# A minibinder for the loops and strands of a UPF0235 protein

A proline, the second of two in a row, sits in a loop of the bacterial UPF0235 protein GGD90_000738, where helices 2 and 3 of an 86-residue minibinder both meet it. The surrounding site mixes nonpolar loop residues with lysines and arginines.

Target sequence: MAEWLDAVAGGCLLTLHIQPGAKKSEVVGVHGDALKIRLAAPPVDGRANEALIAFLATRLGLPKSALTLKSGQSSRRKRIEVSGAPADAESRLLGG

Starting binder: SEEEELFERLLEIASRRAESYASRLAAEHEVEGFEEYAEDREEEFVAAFRESGKVSDVYYYLEDMPEIYEDMVEEYQEELEEAAQQ

The two are predicted to dock like this:
């Protein structure tokens, strides 16, 4: 059971460490109790949050509306609730 | 205005610190080309800050700058390794 992925009713809650300003968006790996993700977006709150939602939606095969930023709007540490998360969400995020 | 003056002063401080950080990291990691890589990336950040116009975005960038640039040099090294393997 990954520390960065918690089961919740109807989906999961992701604990993430976000690094904006990257050339491309990619999962870096486990970073403490979070999953570190580089984002191809400038370090501006709205731009980084939008890029994060889009990246996760694509990796999980879900519409953007299934993902909700629960905390960390202006923080590198963010929590995202995923409605209808697939059973293989962990491997999709960790796999290349 | 006073807000525009503060914004521009924060951007100037950020640009100087970013340049200093990039120089130090390039030397510590012994990587050629990182200073130019970082400068190009910083120009993109500045354009985004100007589009946003929010002092708070520049302020948080300054607070996060060590990690942003430390991750940036790691990213650059990974790109050099990938290019060498093609």
């Amino acid at each position: 059971m990954a520390e960065w992925l918690d089961a919740v009713a109807g989906g999961c809650l992701l604990t993430l460490h976000i690094q904006p300003g990257a050339k491309k968006s990619e999962v870096v790996g486990v970073h403490g109790d979070a999953l570190k993700i580089r984002l191809a977006a400038p370090p501006v709150d709205g731009r980084a949050n939008e890029a994060l939602i889009a990246f996760l939606a694509t990796r999980l095969g879900l519409p953007k509306s299934a993902l909700t930023l629960k905390s960390g709007q202006s923080s590198r540490r963010k929590r995202i609730e995923v409605s209808g998360a697939p059973a293989d969400a962990e491997s999709r995020l960790l796999g290349g | 205005s006073e807000e525009e003056e503060l914004f521009e002063r924060l951007l100037e401080i950020a640009s100087r610190r970013a340049e200093s950080y990039a120089s130090r990291l390039a030397a510590e990691h012994e990587v050629e080309g990182f200073e130019e890589y970082a400068e190009d990336r910083e120009e993109e950040f500045v354009a985004a800050f100007r589009e946003s116009g929010k002092v708070s975005d520049v302020y948080y960038y300054l607070e996060d700058m060590p990690e942003i640039y430390e991750d940036m040099v790691e990213e650059y090294q990974e790109e050099l390794e990938e290019a060498a393997q093609q």

None of these binders has been made or assayed, so all structures and binding outcomes are predictions. Each candidate carries one or more swaps in the template, the best binder up to that point.

## Helix 3 along the target loops

Y60F, in helix 3, performs about as well as the template in silico. Binder Tyr60 has no stable partner, and without the hydroxyl the ring only grazes target Ser74. The swap is not kept.

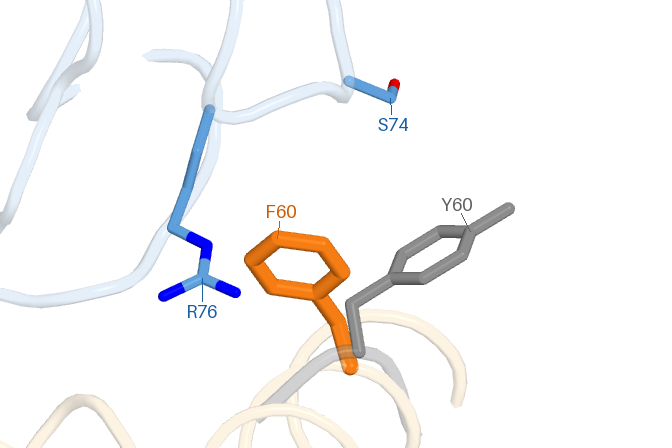
Y60F near target Ser74 and Arg76, with the old side chain gray, the new one orange and target residues blue. Each close-up shows one of several predicted models, with close polar atoms joined by dashes; the text follows the consensus of the predictions, so the two can differ.

D57S, in the same helix, underperforms. Binder Asp57 rests against target Val44, close to the like charge of Asp45. Serine removes that repulsion but hardly reaches the loop, so the lost packing may outweigh the relief.

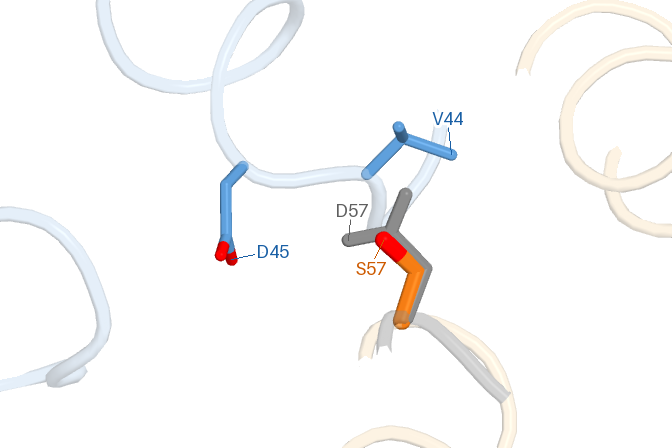
D57S beside target Val44 and Asp45.

## Binder acids and the target's basic residues

With E67Q in helix 3, the candidate underperforms the template. Binder Glu67 hydrogen-bonds to target His17 and forms a salt bridge with Arg76, whereas glutamine merely brushes Gln19 and Lys36. The negative charge probably matters, and contacts gained elsewhere do not compensate.

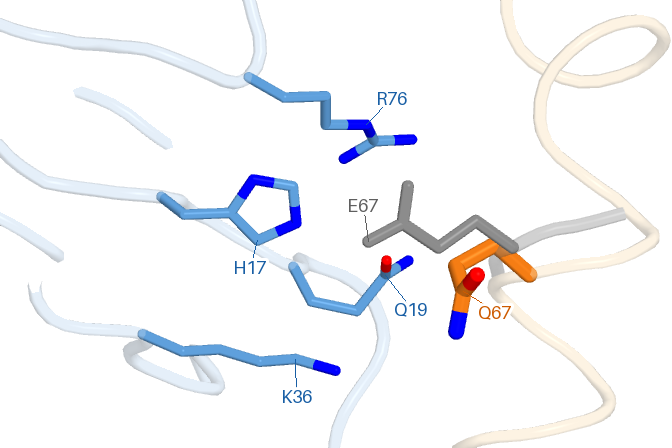
E67Q among target His17, Gln19, Lys36 and Arg76.

Combining A48K, D64N and E78D gives a candidate that underperforms by a wide margin. In the template, binder Ala48 in helix 2 lies against target Pro42, while binder Asp64 and Glu78 pair with target Arg76 and Arg38, respectively. The candidate cannot be placed reliably on the target, so its contacts offer no explanation.

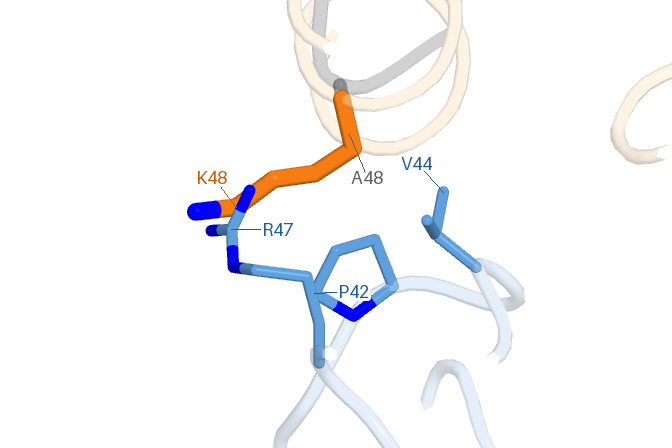
A48K, overlaid on the template's pose, near target Pro42, Val44 and Arg47.

D71N, in helix 3, outperforms the template in silico. Binder Asp71 forms salt bridges with Lys36 and Arg38 on a target strand; asparagine instead hydrogen-bonds to Arg38 and stays against it. Elsewhere, binder Asp57 and Glu67 gain backbone-mediated hydrogen bonds with target Asp45 and Gln19, while some other salt bridges disappear. The neutral amide may let the helix settle more favorably. This candidate becomes the template.

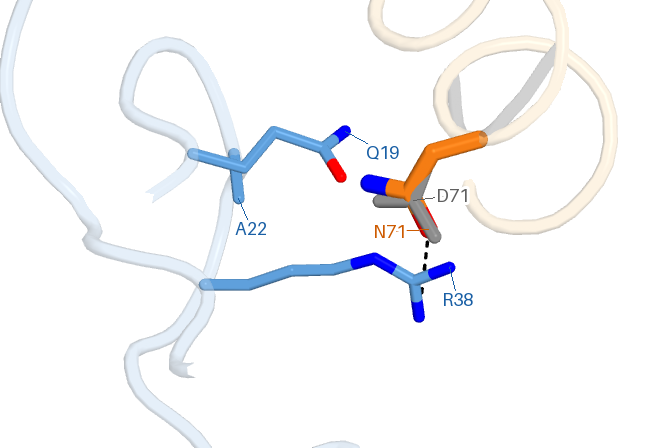
D71N near target Gln19, Ala22 and Arg38, with the old binder overlaid on the new pose.

## Around the target prolines

F45M, in helix 2, underperforms heavily. The ring of binder Phe45 covers target Gly21, Pro42 and Pro43, but methionine reaches only Pro43. A broad aromatic face plausibly suits glycine and proline surfaces better than a thin, flexible chain does.

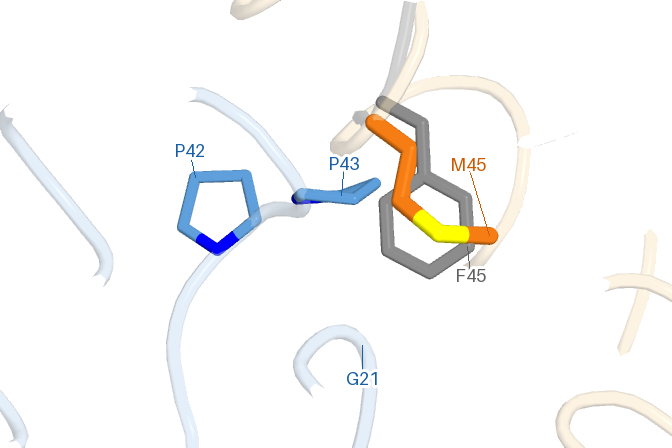
F45M against target Gly21, Pro42 and Pro43.

On the Asn71 template, Y60F makes little difference in silico. Either ring only skims target Ser74 and Arg76, and the tyrosine stays.

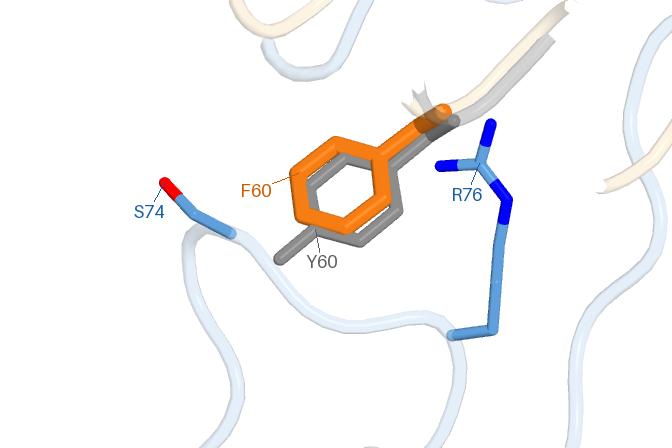
Y60F beside target Ser74 and Arg76.

A candidate with Y37E, F45M and E63D greatly underperforms. Binder Glu37 turns a faint contact with target Lys23 into a salt bridge, and position 63 has no lasting partner before or after. Binder Met45 again misses target Gly21 and Pro42, which could account for the result, given how that swap fares alone.

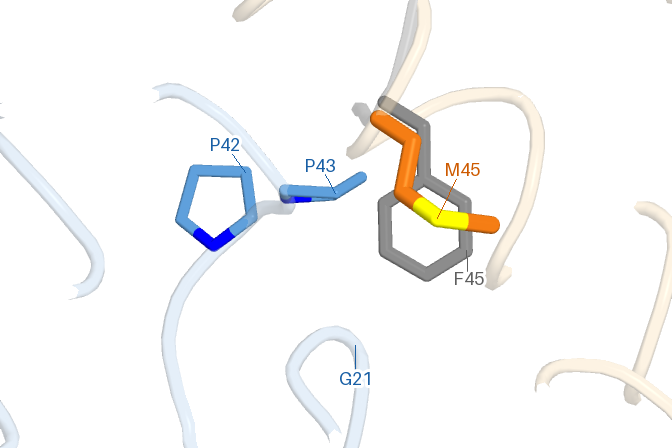
F45M, from the combined candidate, with target Gly21, Pro42 and Pro43.

Together, F49L, Y60F and D64A outperform the template by a large margin in silico. Where tyrosine made only glancing contact, binder Phe60 now nestles into a pocket of target Ile18, Pro20, Pro43, Val44, Asp45, Ala48, Ser74, Ser75 and Arg76. Binder Ala64 gives up the salt bridge to target Arg76 and lies against that residue and Pro20. Binder Leu49, in helix 2, keeps target Val44 but releases Pro43.

Since Y60F alone changes little, the smaller side chains at 49 and 64 may be what lets the ring enter, although no candidate separates their contributions. All three swaps pass into the template.

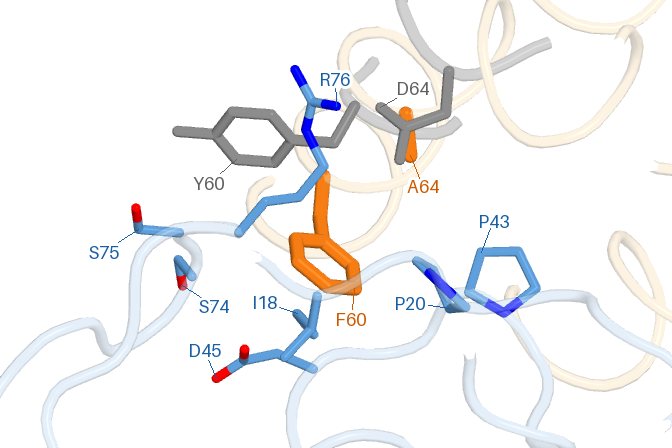
Y60F and D64A with target Ile18, Pro20, Pro43, Asp45 and Ser74 to Arg76.

## The rim of the pocket

E67D comes out level with the template and is not adopted. The shorter acid loses target His17 but keeps the salt bridges to Lys36 and Arg76. Taken with the earlier glutamine result, this suggests that charge matters more than reach at binder position 67.

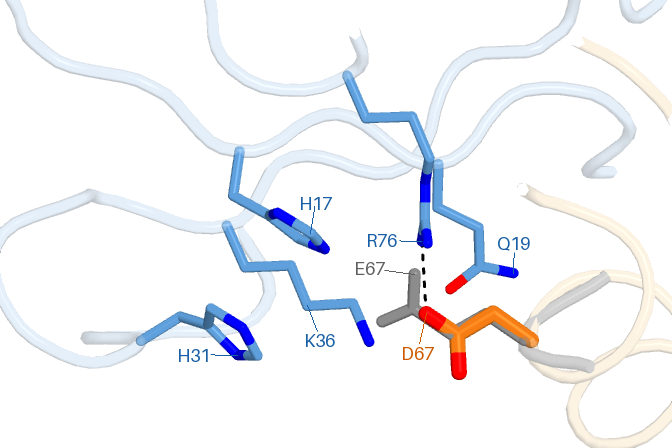
E67D among target His17, Gln19, His31, Lys36 and Arg76.

Y61M, in helix 3, roughly matches the template in silico. Methionine leans on target Pro43 just as tyrosine does, so this contact appears not to need a ring. The template retains Tyr61.

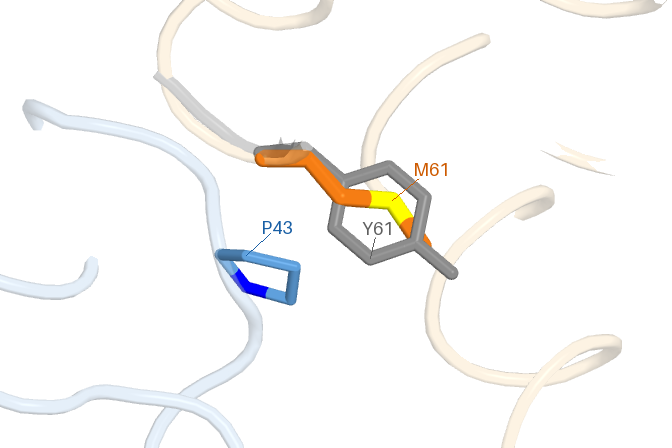
Y61M next to target Pro43.

The combination of F45W, A64D and P66E underperforms sharply. Binder Trp45 meets the same target residues as phenylalanine, and position 66 stays off the interface. Binder Asp64 regains the salt bridge to target Arg76 but loses Pro20, while binder Glu67 parts from target His17. The bulkier ring or a carboxylate beside the pocket could be responsible; neither is isolated.

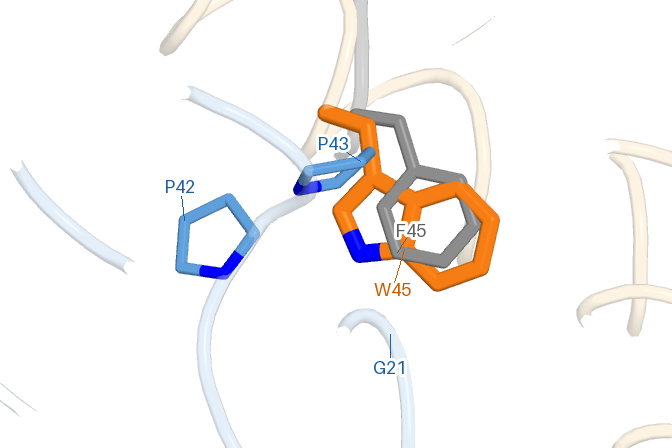
F45W over target Gly21, Pro42 and Pro43.

A64S leaves computed performance about unchanged. Serine keeps contact with target Pro20 while losing Arg76, suggesting that a small side chain is enough here. Alanine remains in the template.

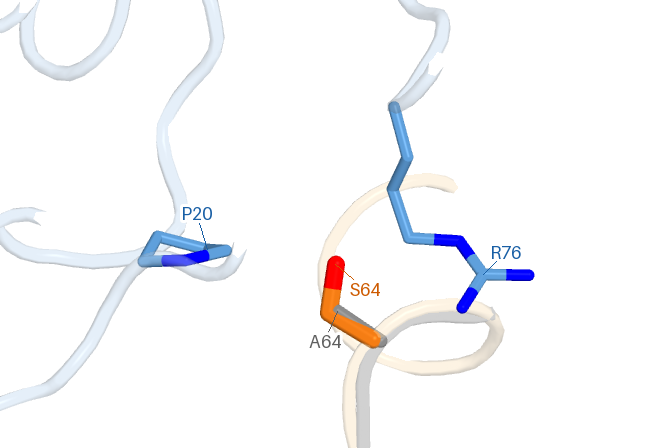
A64S near target Pro20 and Arg76.

## The pocket and its flanking contacts

With R41M, F60A and I68L, the candidate underperforms severely. In the template, binder Arg41 hydrogen-bonds to the backbone of target Gly21, binder Phe60 fills the pocket, and binder Ile68 touches target Pro20 and Pro43. No dependable bound arrangement emerges for the candidate. Emptying the pocket is a plausible cause, but the other swaps may contribute.

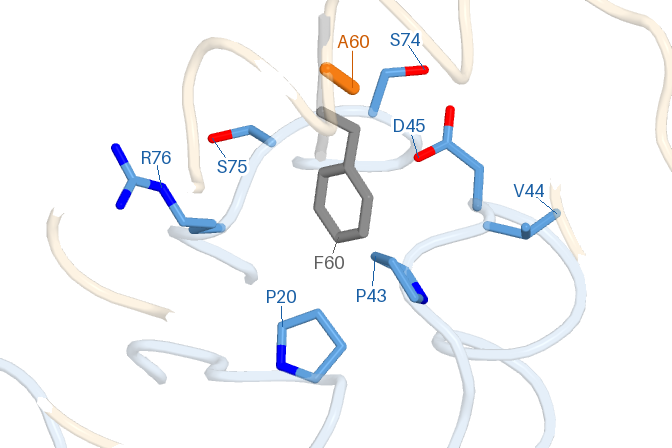
F60A with target Pro20, Pro43 to Asp45 and Ser74 to Arg76.

F60Y, A64S and N71D jointly underperform in silico. Binder Tyr60 occupies the pocket without reaching target Ile18 or Ala48, Ser64 makes only faint contacts, and binder Asp71 restores its salt bridges to target Lys36 and Arg38. Because A64S alone is tolerated, the likelier costs are the ring hydroxyl and the reversal of D71N.

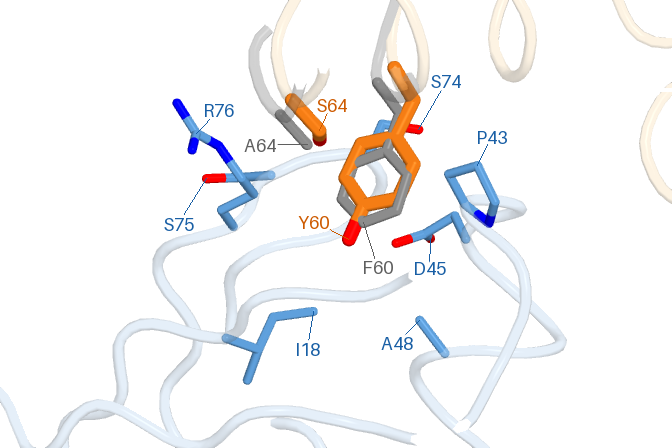
F60Y and A64S with target Ile18, Pro43, Asp45, Ala48 and Ser74 to Arg76.

A candidate carrying F45M, F60W and E63D underperforms by a long way. These swaps alter both interface phenylalanines and binder Glu63, which shares a backbone hydrogen bond with target Arg76. The modelled placement is too uncertain to interpret. F45M is already costly alone, so little can be concluded about tryptophan at 60.

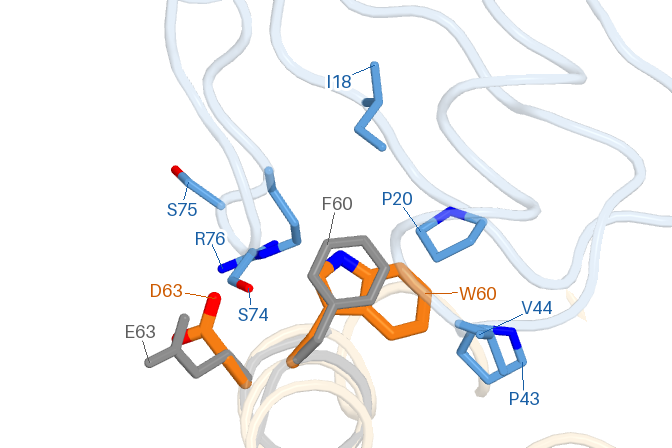
F60W and E63D, overlaid on the template's pose, near target Ile18, Pro20, Pro43, Val44 and Ser74 to Arg76.

R41Q, F60H and E75Q together strongly underperform the template. Binder His60 hydrogen-bonds to target Asp45 and touches Ser74 but abandons most of the pocket. Binder Gln41 loses the bond to target Gly21, whereas binder Gln75 preserves the one to the backbone of target Lys23. Binder contacts with target Pro20 and Pro42 also fall away. A polar ring probably suits the pocket poorly, though its effect is not isolated.

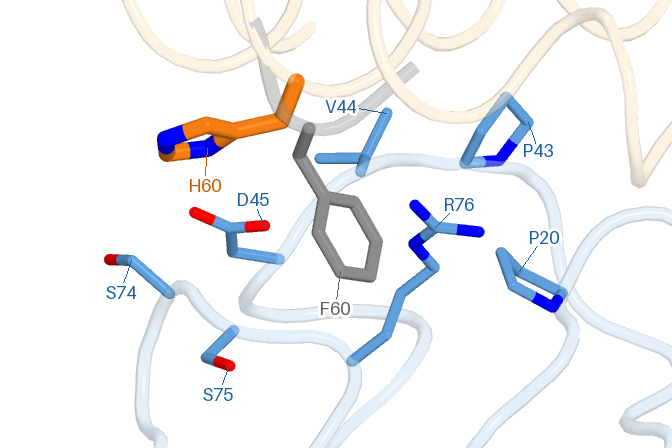
F60H with target Pro20, Pro43 to Asp45 and Ser74 to Arg76.

## The whole interface

The best design carries F49L, Y60F, D64A and D71N. It far outperforms the starting binder in silico, and its interface is predicted with confidence.

Final binder: SEEEELFERLLEIASRRAESYASRLAAEHEVEGFEEYAEDREEEFVAALRESGKVSDVYFYLEAMPEIYENMVEEYQEELEEAAQQ

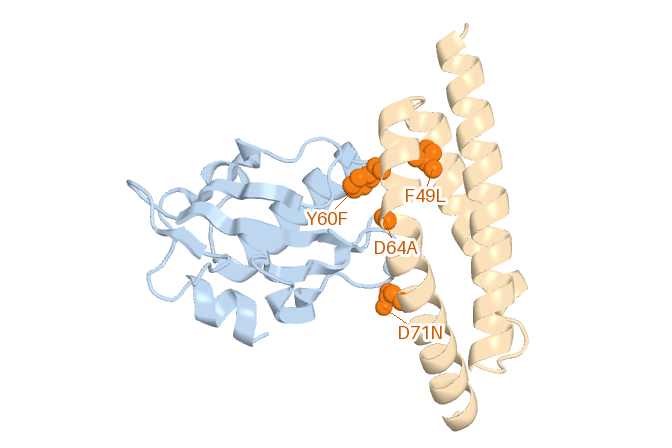
The final complex, with the target pale blue, the binder pale orange and side chains that differ from the start as orange spheres.

The predictions favor a binder anchored by two phenylalanines: Phe45 across target Gly21, Pro42 and Pro43, and Phe60 in the pocket reaching target Ile18. Phe60 seats there in the company of binder Leu49 and a small residue at 64, either alanine or serine. Further along helix 3, they favor an acid at 67, facing target Lys36 and Arg76, and asparagine over aspartate at 71, facing target Arg38. Binder position 57 fares better with aspartate than serine, while 61 accepts tyrosine or methionine.

The clearest swap to avoid is methionine at binder position 45, followed by glutamine at 67 and serine at 57. Replacing the seated Phe60, changing Arg41, enlarging Phe45 or returning aspartate to 64 also looks unfavorable, though that evidence comes only from combined swaps. Despite the site's many basic residues, an extra salt bridge does not reliably improve predicted binding.